The target is a bacterial DUF29 domain-containing protein.

Target sequence: MCGALSRTHDRKASMTEPSPYTQADRDRWRQLILAKGKEVADKLERVLNNKNVSLEEISLFKDDEPAETKEKRLRRFLDHLMARLRKVEDPRFGYDTERGAFLSVPELDEMPWIDVEP

Starting minibinder sequence: RRRFLRRFLRFLRRYLRRLRRRRRFRRGDRAFLVAFYFAFGYYAERIENGGDDDDDDEEELSRFWSFVTNNGDDAEELVEELLEEEE

Backbone model:
């Protein structure tokens, strides 16, 4: 007969860890997302005015859509930032499902718009 | 709080007028940019208030944003009406 210690392998995957972040952390990340959004919106305005802009610093863009215009990339990124703003107060914000843990505060301080939740 | 919101709405009205002076901007482009900055102001106000906003207000903002992103040129008049209704 197996002891009580053997039960850990049959746990359901639905358990929710408590979020390790403070409200001050969430307010800071909201501010960083807003600052990035202002930068990206300015770039979009310039692209719409036929100005040349660099997208190197926008880390969510990947070259997996080679026909996608700068305009579409910027619109998609702004839409992503809006989704992140809606999620910043969510208890699951910052949980990396591949890692199985919440991101560290320094990781989110660097890129609070990173797409890690399901 | 009211002084910030009034100043921000004034900025948005000027911004929309500035965009309208340029023929390169389609109506949907103007609506998208103004709607983004409007949402910016909503979330900036939440920071000043300590994140104490109503979930119904955020859901309404989400529907507004979705409408603007999906309805292009038809959205500018809705955006303009929204700017007049806010203080």
């Amino acid at each position: 007969m197996c002891g009580a210690l053997s039960r850990t392998h049959d746990r359901k995957a639905s358990m929710t860890e408590p979020s390790p972040y403070t409200q001050a952390d969430r307010d800071r990340w909201r501010q960083l997302i807003l600052a990035k959004g202002k930068e990206v919106a300015d770039k979009l305005e310039r692209v719409l005015n036929n100005k040349n802009v660099s997208l190197e610093e926008i880390s969510l863009f990947k070259d997996d859509e080679p026909a996608e215009t700068k305009e579409k990339r910027l619109r998609r990124f702004l839409d992503h930032l809006m989704a992140r703003l809606r999620k910043v107060e969510d208890p699951r914000f910052g949980y990396d499902t591949e890692r199985g843990a919440f991101l560290s505060v320094p990781e989110l301080d660097e890129m609070p718009w990173i797409d890690v939740e399901p | 709080r009211r002084r910030f919101l009034r100043r921000f709405l004034r900025f948005l009205r000027r911004y929309l007028r500035r965009l309208r002076r340029r023929r390169r901007f389609r109506r949907g482009d103007r609506a998208f940019l103004v709607a983004f900055y409007f949402a910016f102001g909503y979330y900036a106000e939440r920071i000043e208030n300590g994140g104490d906003d109503d979930d119904d207000d955020e859901e309404e903002l989400s529907r507004f944003w979705s409408f603007v992103t999906n309805n292009g040129d038809d959205a500018e008049e809705l955006v303009e009406e929204l700017l007049e209704e806010e203080e």

All structures and outcomes here were computed, and none was measured.

Trial 1 made the changes F32K+D56E, and their predicted effect on binding was strongly unfavorable. Phe32, in the binder's second helix, had rested against the target's Leu44, Arg75 and Leu78, while Asp56 in the third helix had no lasting contact. The variant could not be placed reliably on the target. Lysine plausibly suited that patch poorly, bringing positive charge beside leucines and an arginine, though the change was not tested alone here.

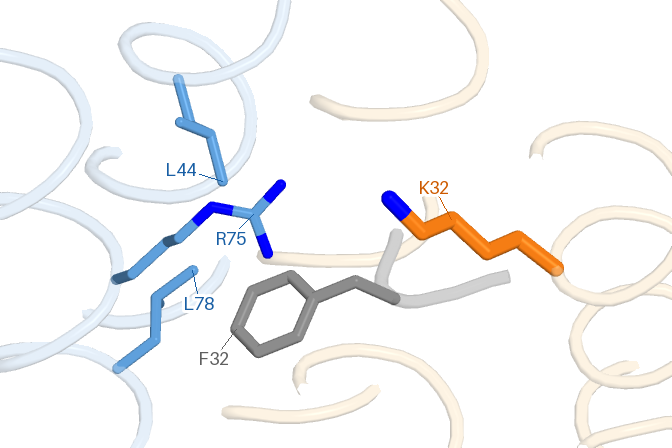
F32K, overlaid on the earlier pose, with the old side chain gray, the new one orange and target residues Leu44, Arg75 and Leu78 blue. Only one of the repeated predictions is pictured each time, with dashes for its possible hydrogen bonds; the text counts only contacts that most of the models share.

Under F32K+S62N, in trial 2, predicted affinity fell steeply. Besides losing the same aromatic ring, the binder traded third-helix Ser62, which touched the target's Arg86, for a larger amide. No dependable complex emerged, and the shared lysine was the natural suspect.

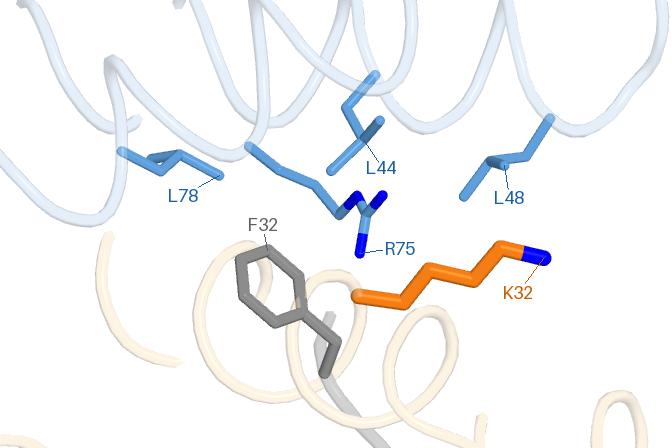
F32K with target residues Leu44, Leu48, Arg75 and Leu78.

For A39P, in trial 3, modelled binding was far lower. The binder's Ala39 had touched the target's Met82, but the variant's position was uncertain. Proline cannot donate a backbone hydrogen bond, so it probably disrupted the second helix, which supplied much of the interface.

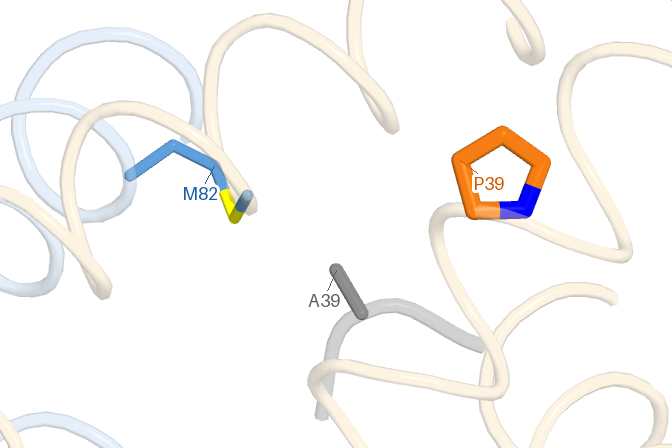
A39P, overlaid on the earlier pose, beside target Met82.

Trial 4 gave the binder R22F+R46D, and the predicted result was a large loss of binding. Its loop residue Arg22 had only grazed the target's Asn49, and second-helix Arg46 lay near the like-charged target Arg30. Aspartate might have relieved that repulsion, yet no convincing arrangement was found. The old contacts did not explain the loss.

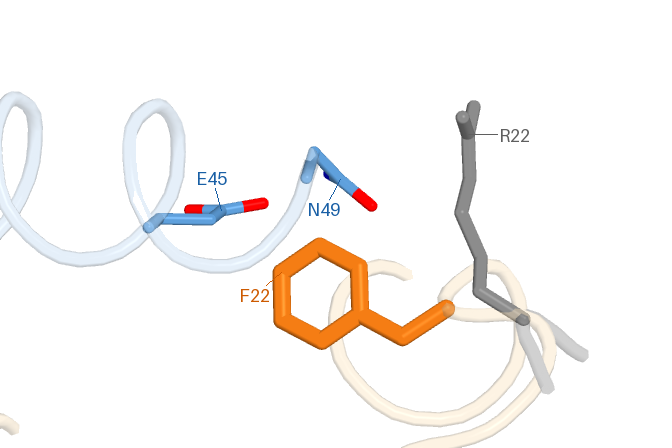
R22F, overlaid on the earlier pose, near target Glu45 and Asn49.

In trial 5, the binder with D29S+I47M was a much weaker predicted hit than the incumbent, still the starting design. Both positions lay in the second helix: Asp29 had touched the target's Leu48 and formed a salt bridge with Arg75, despite nearby Glu71, while Ile47 met Arg30 and Gln31. The variant's placement was unreliable. Serine cannot form a salt bridge, which offered one possible reason.

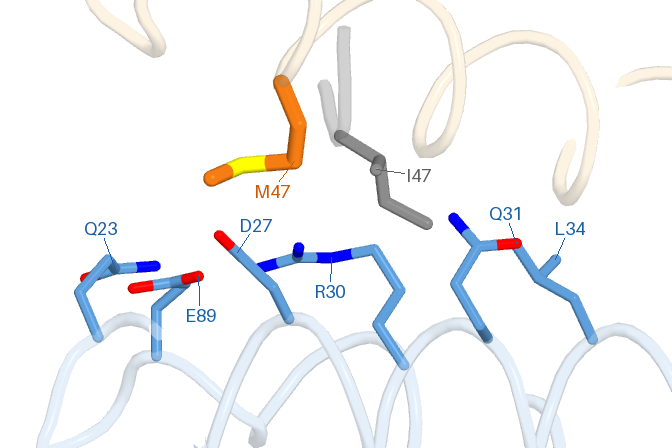
I47M among target residues including Asp27, Arg30 and Gln31.

The Y43I+S62P variant of trial 6 was predicted to bind far less tightly than the incumbent. Tyr43, in the binder's second helix, had spanned the target's Arg30, Leu34 and Leu85, and Ser62 had met Arg86. No trustworthy complex formed in the model. Either isoleucine's shorter reach or proline's strain on the third helix could have been responsible.

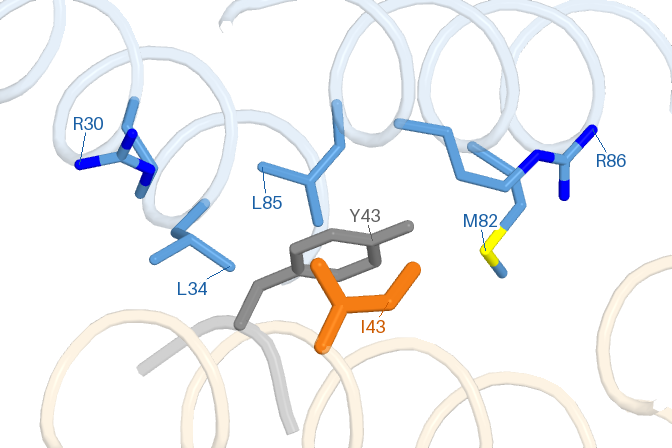
Y43I with target residues including Arg30, Leu34 and Leu85.

Trial 7 introduced A39V+D53R, with a favorable predicted effect on binding. Val39 kept alanine's contact with the target's Met82 while offering more nonpolar surface. In a binder loop, Arg53 reached the oppositely charged target Glu89, where aspartate had found no regular partner. The binder's Phe40 also gained contacts with target Gly37, Met82 and Leu85, although Tyr43 left Arg30. Closer packing probably helped, but neither change could be credited alone. This variant became the incumbent.

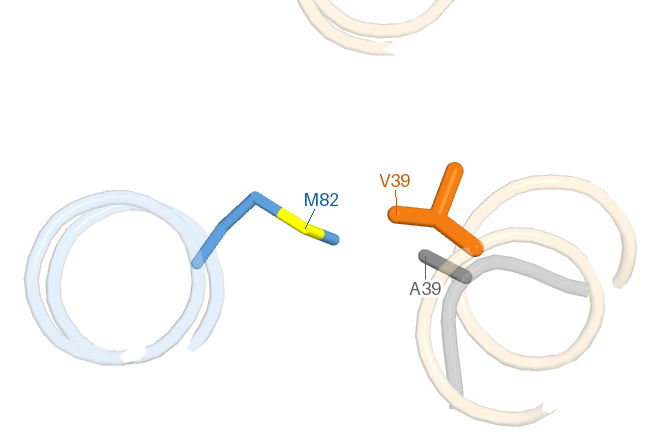
A39V beside target Met82.

Under F32K alone, in trial 8, expected affinity dropped sharply. The binder lost the ring that had lain against target Leu44, Arg75 and Leu78, and could no longer be positioned with confidence. This isolated the lysine as sufficient for a large loss, and suggested that it also accounted for the first two outcomes.

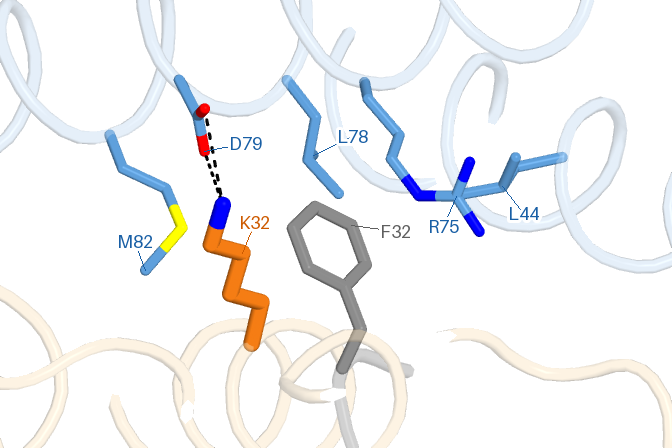
F32K with target residues including Leu44, Arg75 and Leu78.

For F36W+I47Q, in trial 9, predicted binding was about steady. In the binder's second helix, Phe36 had covered the target's Gly37, Ala41, Leu78 and Met82; tryptophan exchanged Ala41 for Leu81. Gln47 kept isoleucine's contacts with target Arg30 and Gln31 and added hydrogen bonds to Arg30 and the backbone of Asp27. However, the binder's Phe40 lost its recently gained contacts. Gains and losses may have cancelled, and the incumbent stayed.

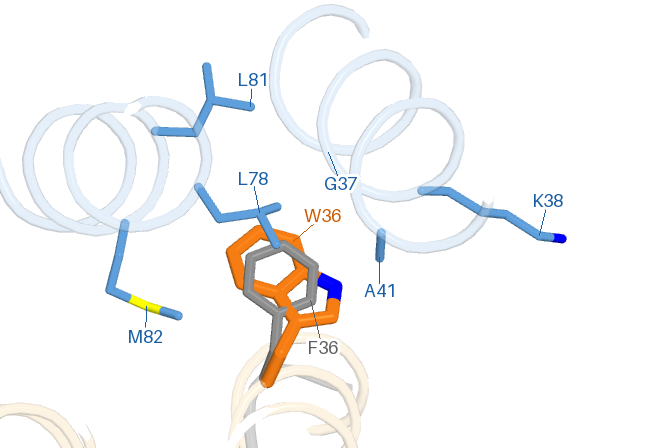
F36W with target residues including Gly37, Leu78, Leu81 and Met82.

Trial 10 gave the binder Y37R, and the result was a predicted improvement in binding. Tyr37, in the second helix, had simply leaned on the target's Ala41. Arginine instead formed salt bridges with target Asp42 and Glu45. A long, positive side chain apparently suited this acidic edge of the site better than a ring did. The change was carried into the new incumbent.

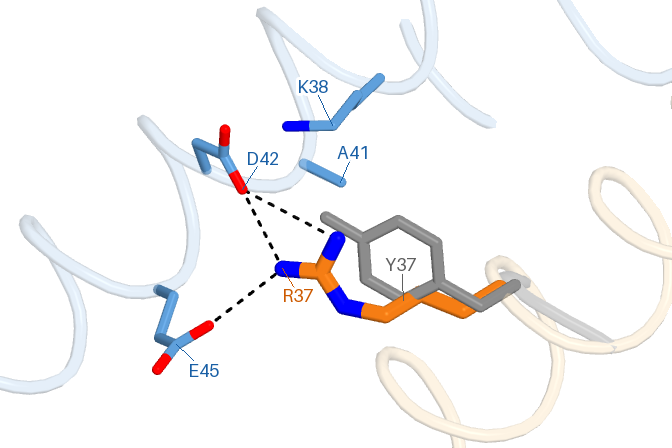
Y37R with target Lys38, Ala41, Asp42 and Glu45.

In trial 11, the binder with F67I+L78Q was a far weaker hit in the prediction. These positions, in its third and fourth helices, had no consistent target contact before or after. Elsewhere, binder Tyr43 met target Leu34, and binder Arg46 approached the like-charged Arg30. Those shifts hardly explained so large a loss; altering hydrophobic residues may instead have disturbed the binder's own fold.

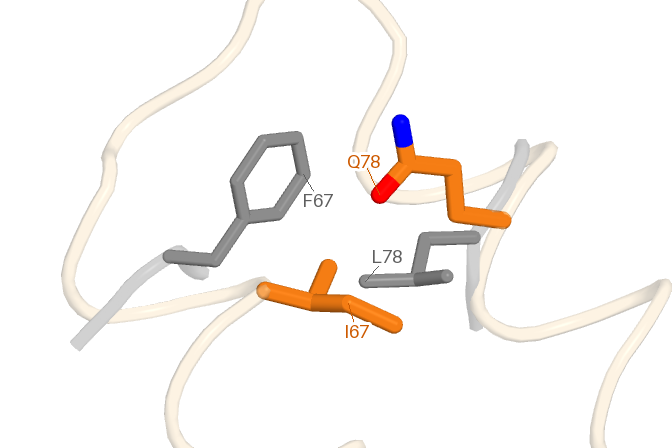
F67I+L78Q, with no target residue close enough to be drawn.

The F25Y+W65L variant of trial 12 was expected to bind much less tightly than the incumbent. The binder's loop residue Phe25 had nestled against target Glu45, Leu48 and Asn49, while third-helix Trp65 touched Met82 and hydrogen-bonded to Asp79. The new complex was too uncertain to read. Leucine cannot supply that hydrogen bond, though tyrosine's added hydroxyl might also have fitted badly.

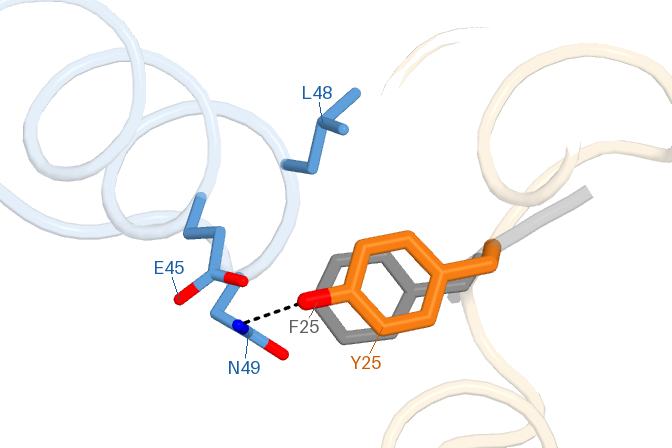
F25Y with target Glu45, Leu48 and Asn49.

Trial 13 combined F36W+V39M, and the modelled effect on binding was very unfavorable. Trp36 retained the target's Gly37, Leu78 and Met82 but lost Ala41, and Met39 still touched Met82. The binder's Arg26 lost its salt bridge to target Glu71, along with an unfavorable approach to Arg75, and Phe40 left Ile33. Since tryptophan had been tolerated in trial 9, enlarging both neighbors together may have crowded the interface.

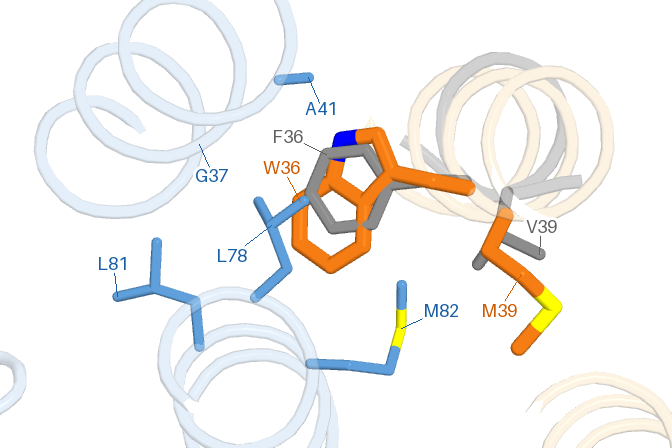
F36W+V39M with target Gly37, Ala41, Leu78, Leu81 and Met82.

Under F36V+R53L, in trial 14, computed affinity went down markedly. Val36 reached only the target's Ala41 and Leu78, giving up Gly37 and Met82, and Leu53 lost arginine's by then faint contact with Glu89. Binder residues Leu33, Arg37 and Trp65 gained contacts, but Val39 and Phe40 both left target Met82, and Phe40 also left Ile33. Valine was probably too small to maintain the packing around Met82.

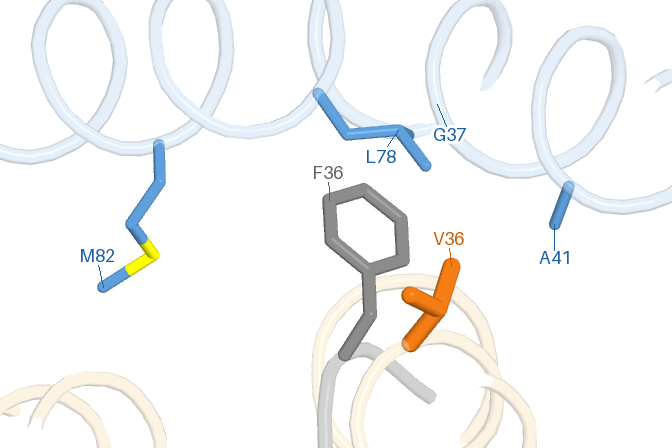
F36V with target Gly37, Ala41, Leu78 and Met82.

For D29W+F36L, in trial 15, predicted binding was much lower. Bulky tryptophan removed the charge that had paired with the target's Arg75, while leucine replaced the flat ring lying over Gly37, Ala41, Leu78 and Met82. The model gave no reliable placement, and either change could have been the cause.

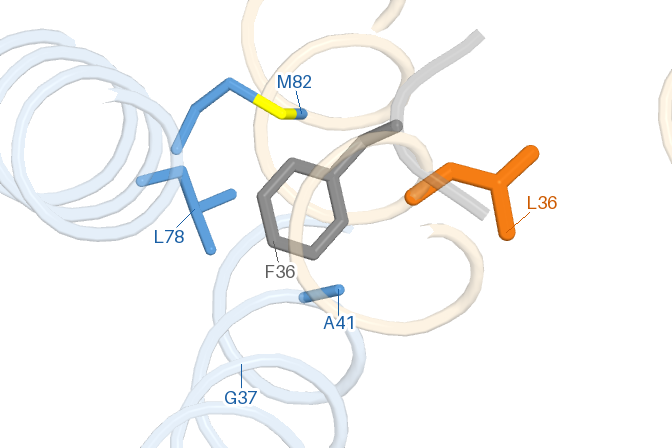
F36L, overlaid on the earlier pose, with target Gly37, Ala41, Leu78 and Met82.

Trial 16 gave the binder S66D, and the result was a predicted loss of binding. Ser66, in the third helix, had no persistent target contact, and aspartate merely brushed the target's Arg86. An opposite charge nearby was evidently not enough, and the contacts left the decline unexplained.

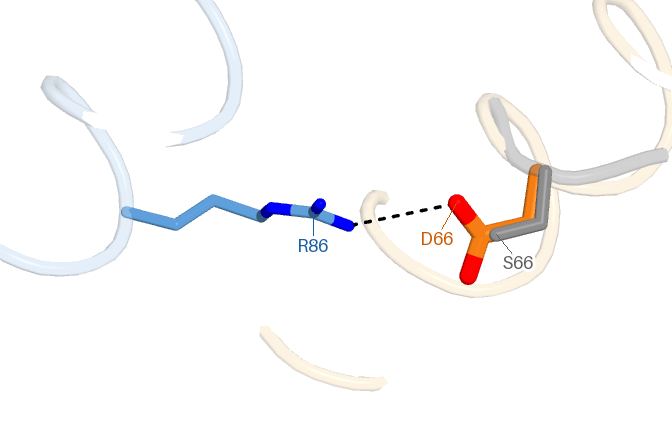
S66D near target Arg86.

In trial 17, the binder with Y15W+F36D was a much weaker modelled hit than the incumbent. Tyr15, in its first helix, had touched and hydrogen-bonded to the target's Glu45, while Phe36 occupied the nonpolar patch around Leu78 and Met82. No credible complex was obtained. Burying aspartate there would probably be costly, although losing the tyrosine hydroxyl may have contributed.

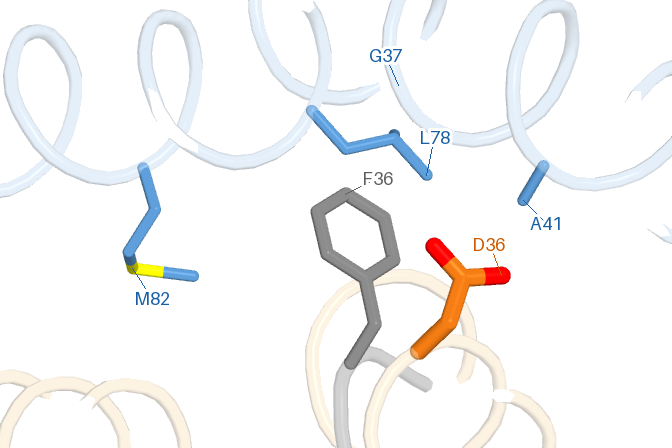
F36D with target Gly37, Ala41, Leu78 and Met82.

The Y43E+I47M variant of trial 18 was predicted to bind more tightly than the incumbent. Glu43 kept tyrosine's contact with the target's Leu85 but not Arg86, and made no salt bridge. Ile47 had by then touched only target Arg30, whereas the longer, flexible methionine lay along Asp27, Arg30 and Gln31. The binder's Arg26 also no longer sat near the like-charged Arg75. Methionine's reach may have helped, making D29S the likelier culprit in trial 5, but neither inference was tested alone. Both changes were kept.

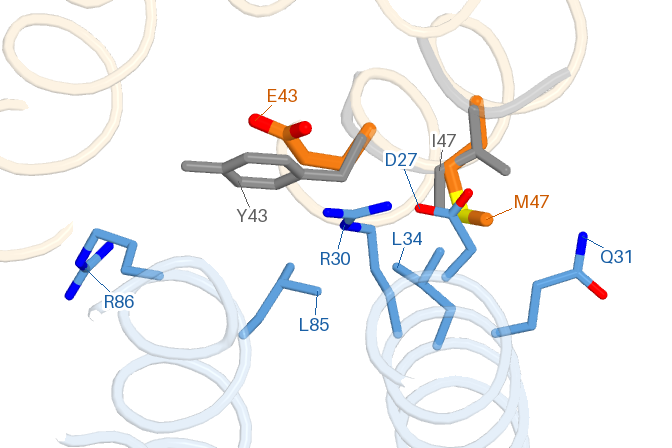
Y43E+I47M with target Asp27, Arg30, Gln31, Leu34, Leu85 and Arg86.

That variant was the best overall, carrying Y37R+A39V+Y43E+I47M+D53R. It had a confidently modelled interface and far better predicted binding than the starting design.

Final sequence: RRRFLRRFLRFLRRYLRRLRRRRRFRRGDRAFLVAFRFVFGYEAERMENGGDRDDDDEEELSRFWSFVTNNGDDAEELVEELLEEEE

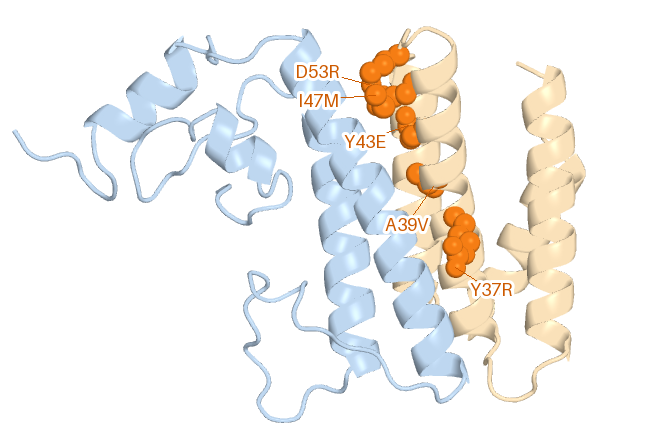
The final complex, with the target pale blue, the binder pale orange and the side chains that differ from the start as orange spheres.

Against this target, the predictions favored a row of aromatic side chains on the binder's second helix: Phe32 against target Leu44 and Leu78, Phe36 over Gly37, Ala41 and Met82, and Phe40 reaching from Ile33 to Leu85. Compact, nonpolar valine suited position 39, and flexible methionine was accommodated at 47. Around this core they favored complementary polar groups, most clearly binder Arg37 facing target Asp42 and Glu45. The best design also retained Asp29 opposite target Arg75, Trp65 bonded to Asp79, and Tyr15 and Phe25 beside Glu45, though these were never tested singly.

The predictions disfavored lysine at binder position 32, proline at 39 and aspartate at 66. Paired changes also cautioned against shrinking or charging position 36, enlarging 36 and 39 together, and altering hydrophobic residues that may support the binder's fold.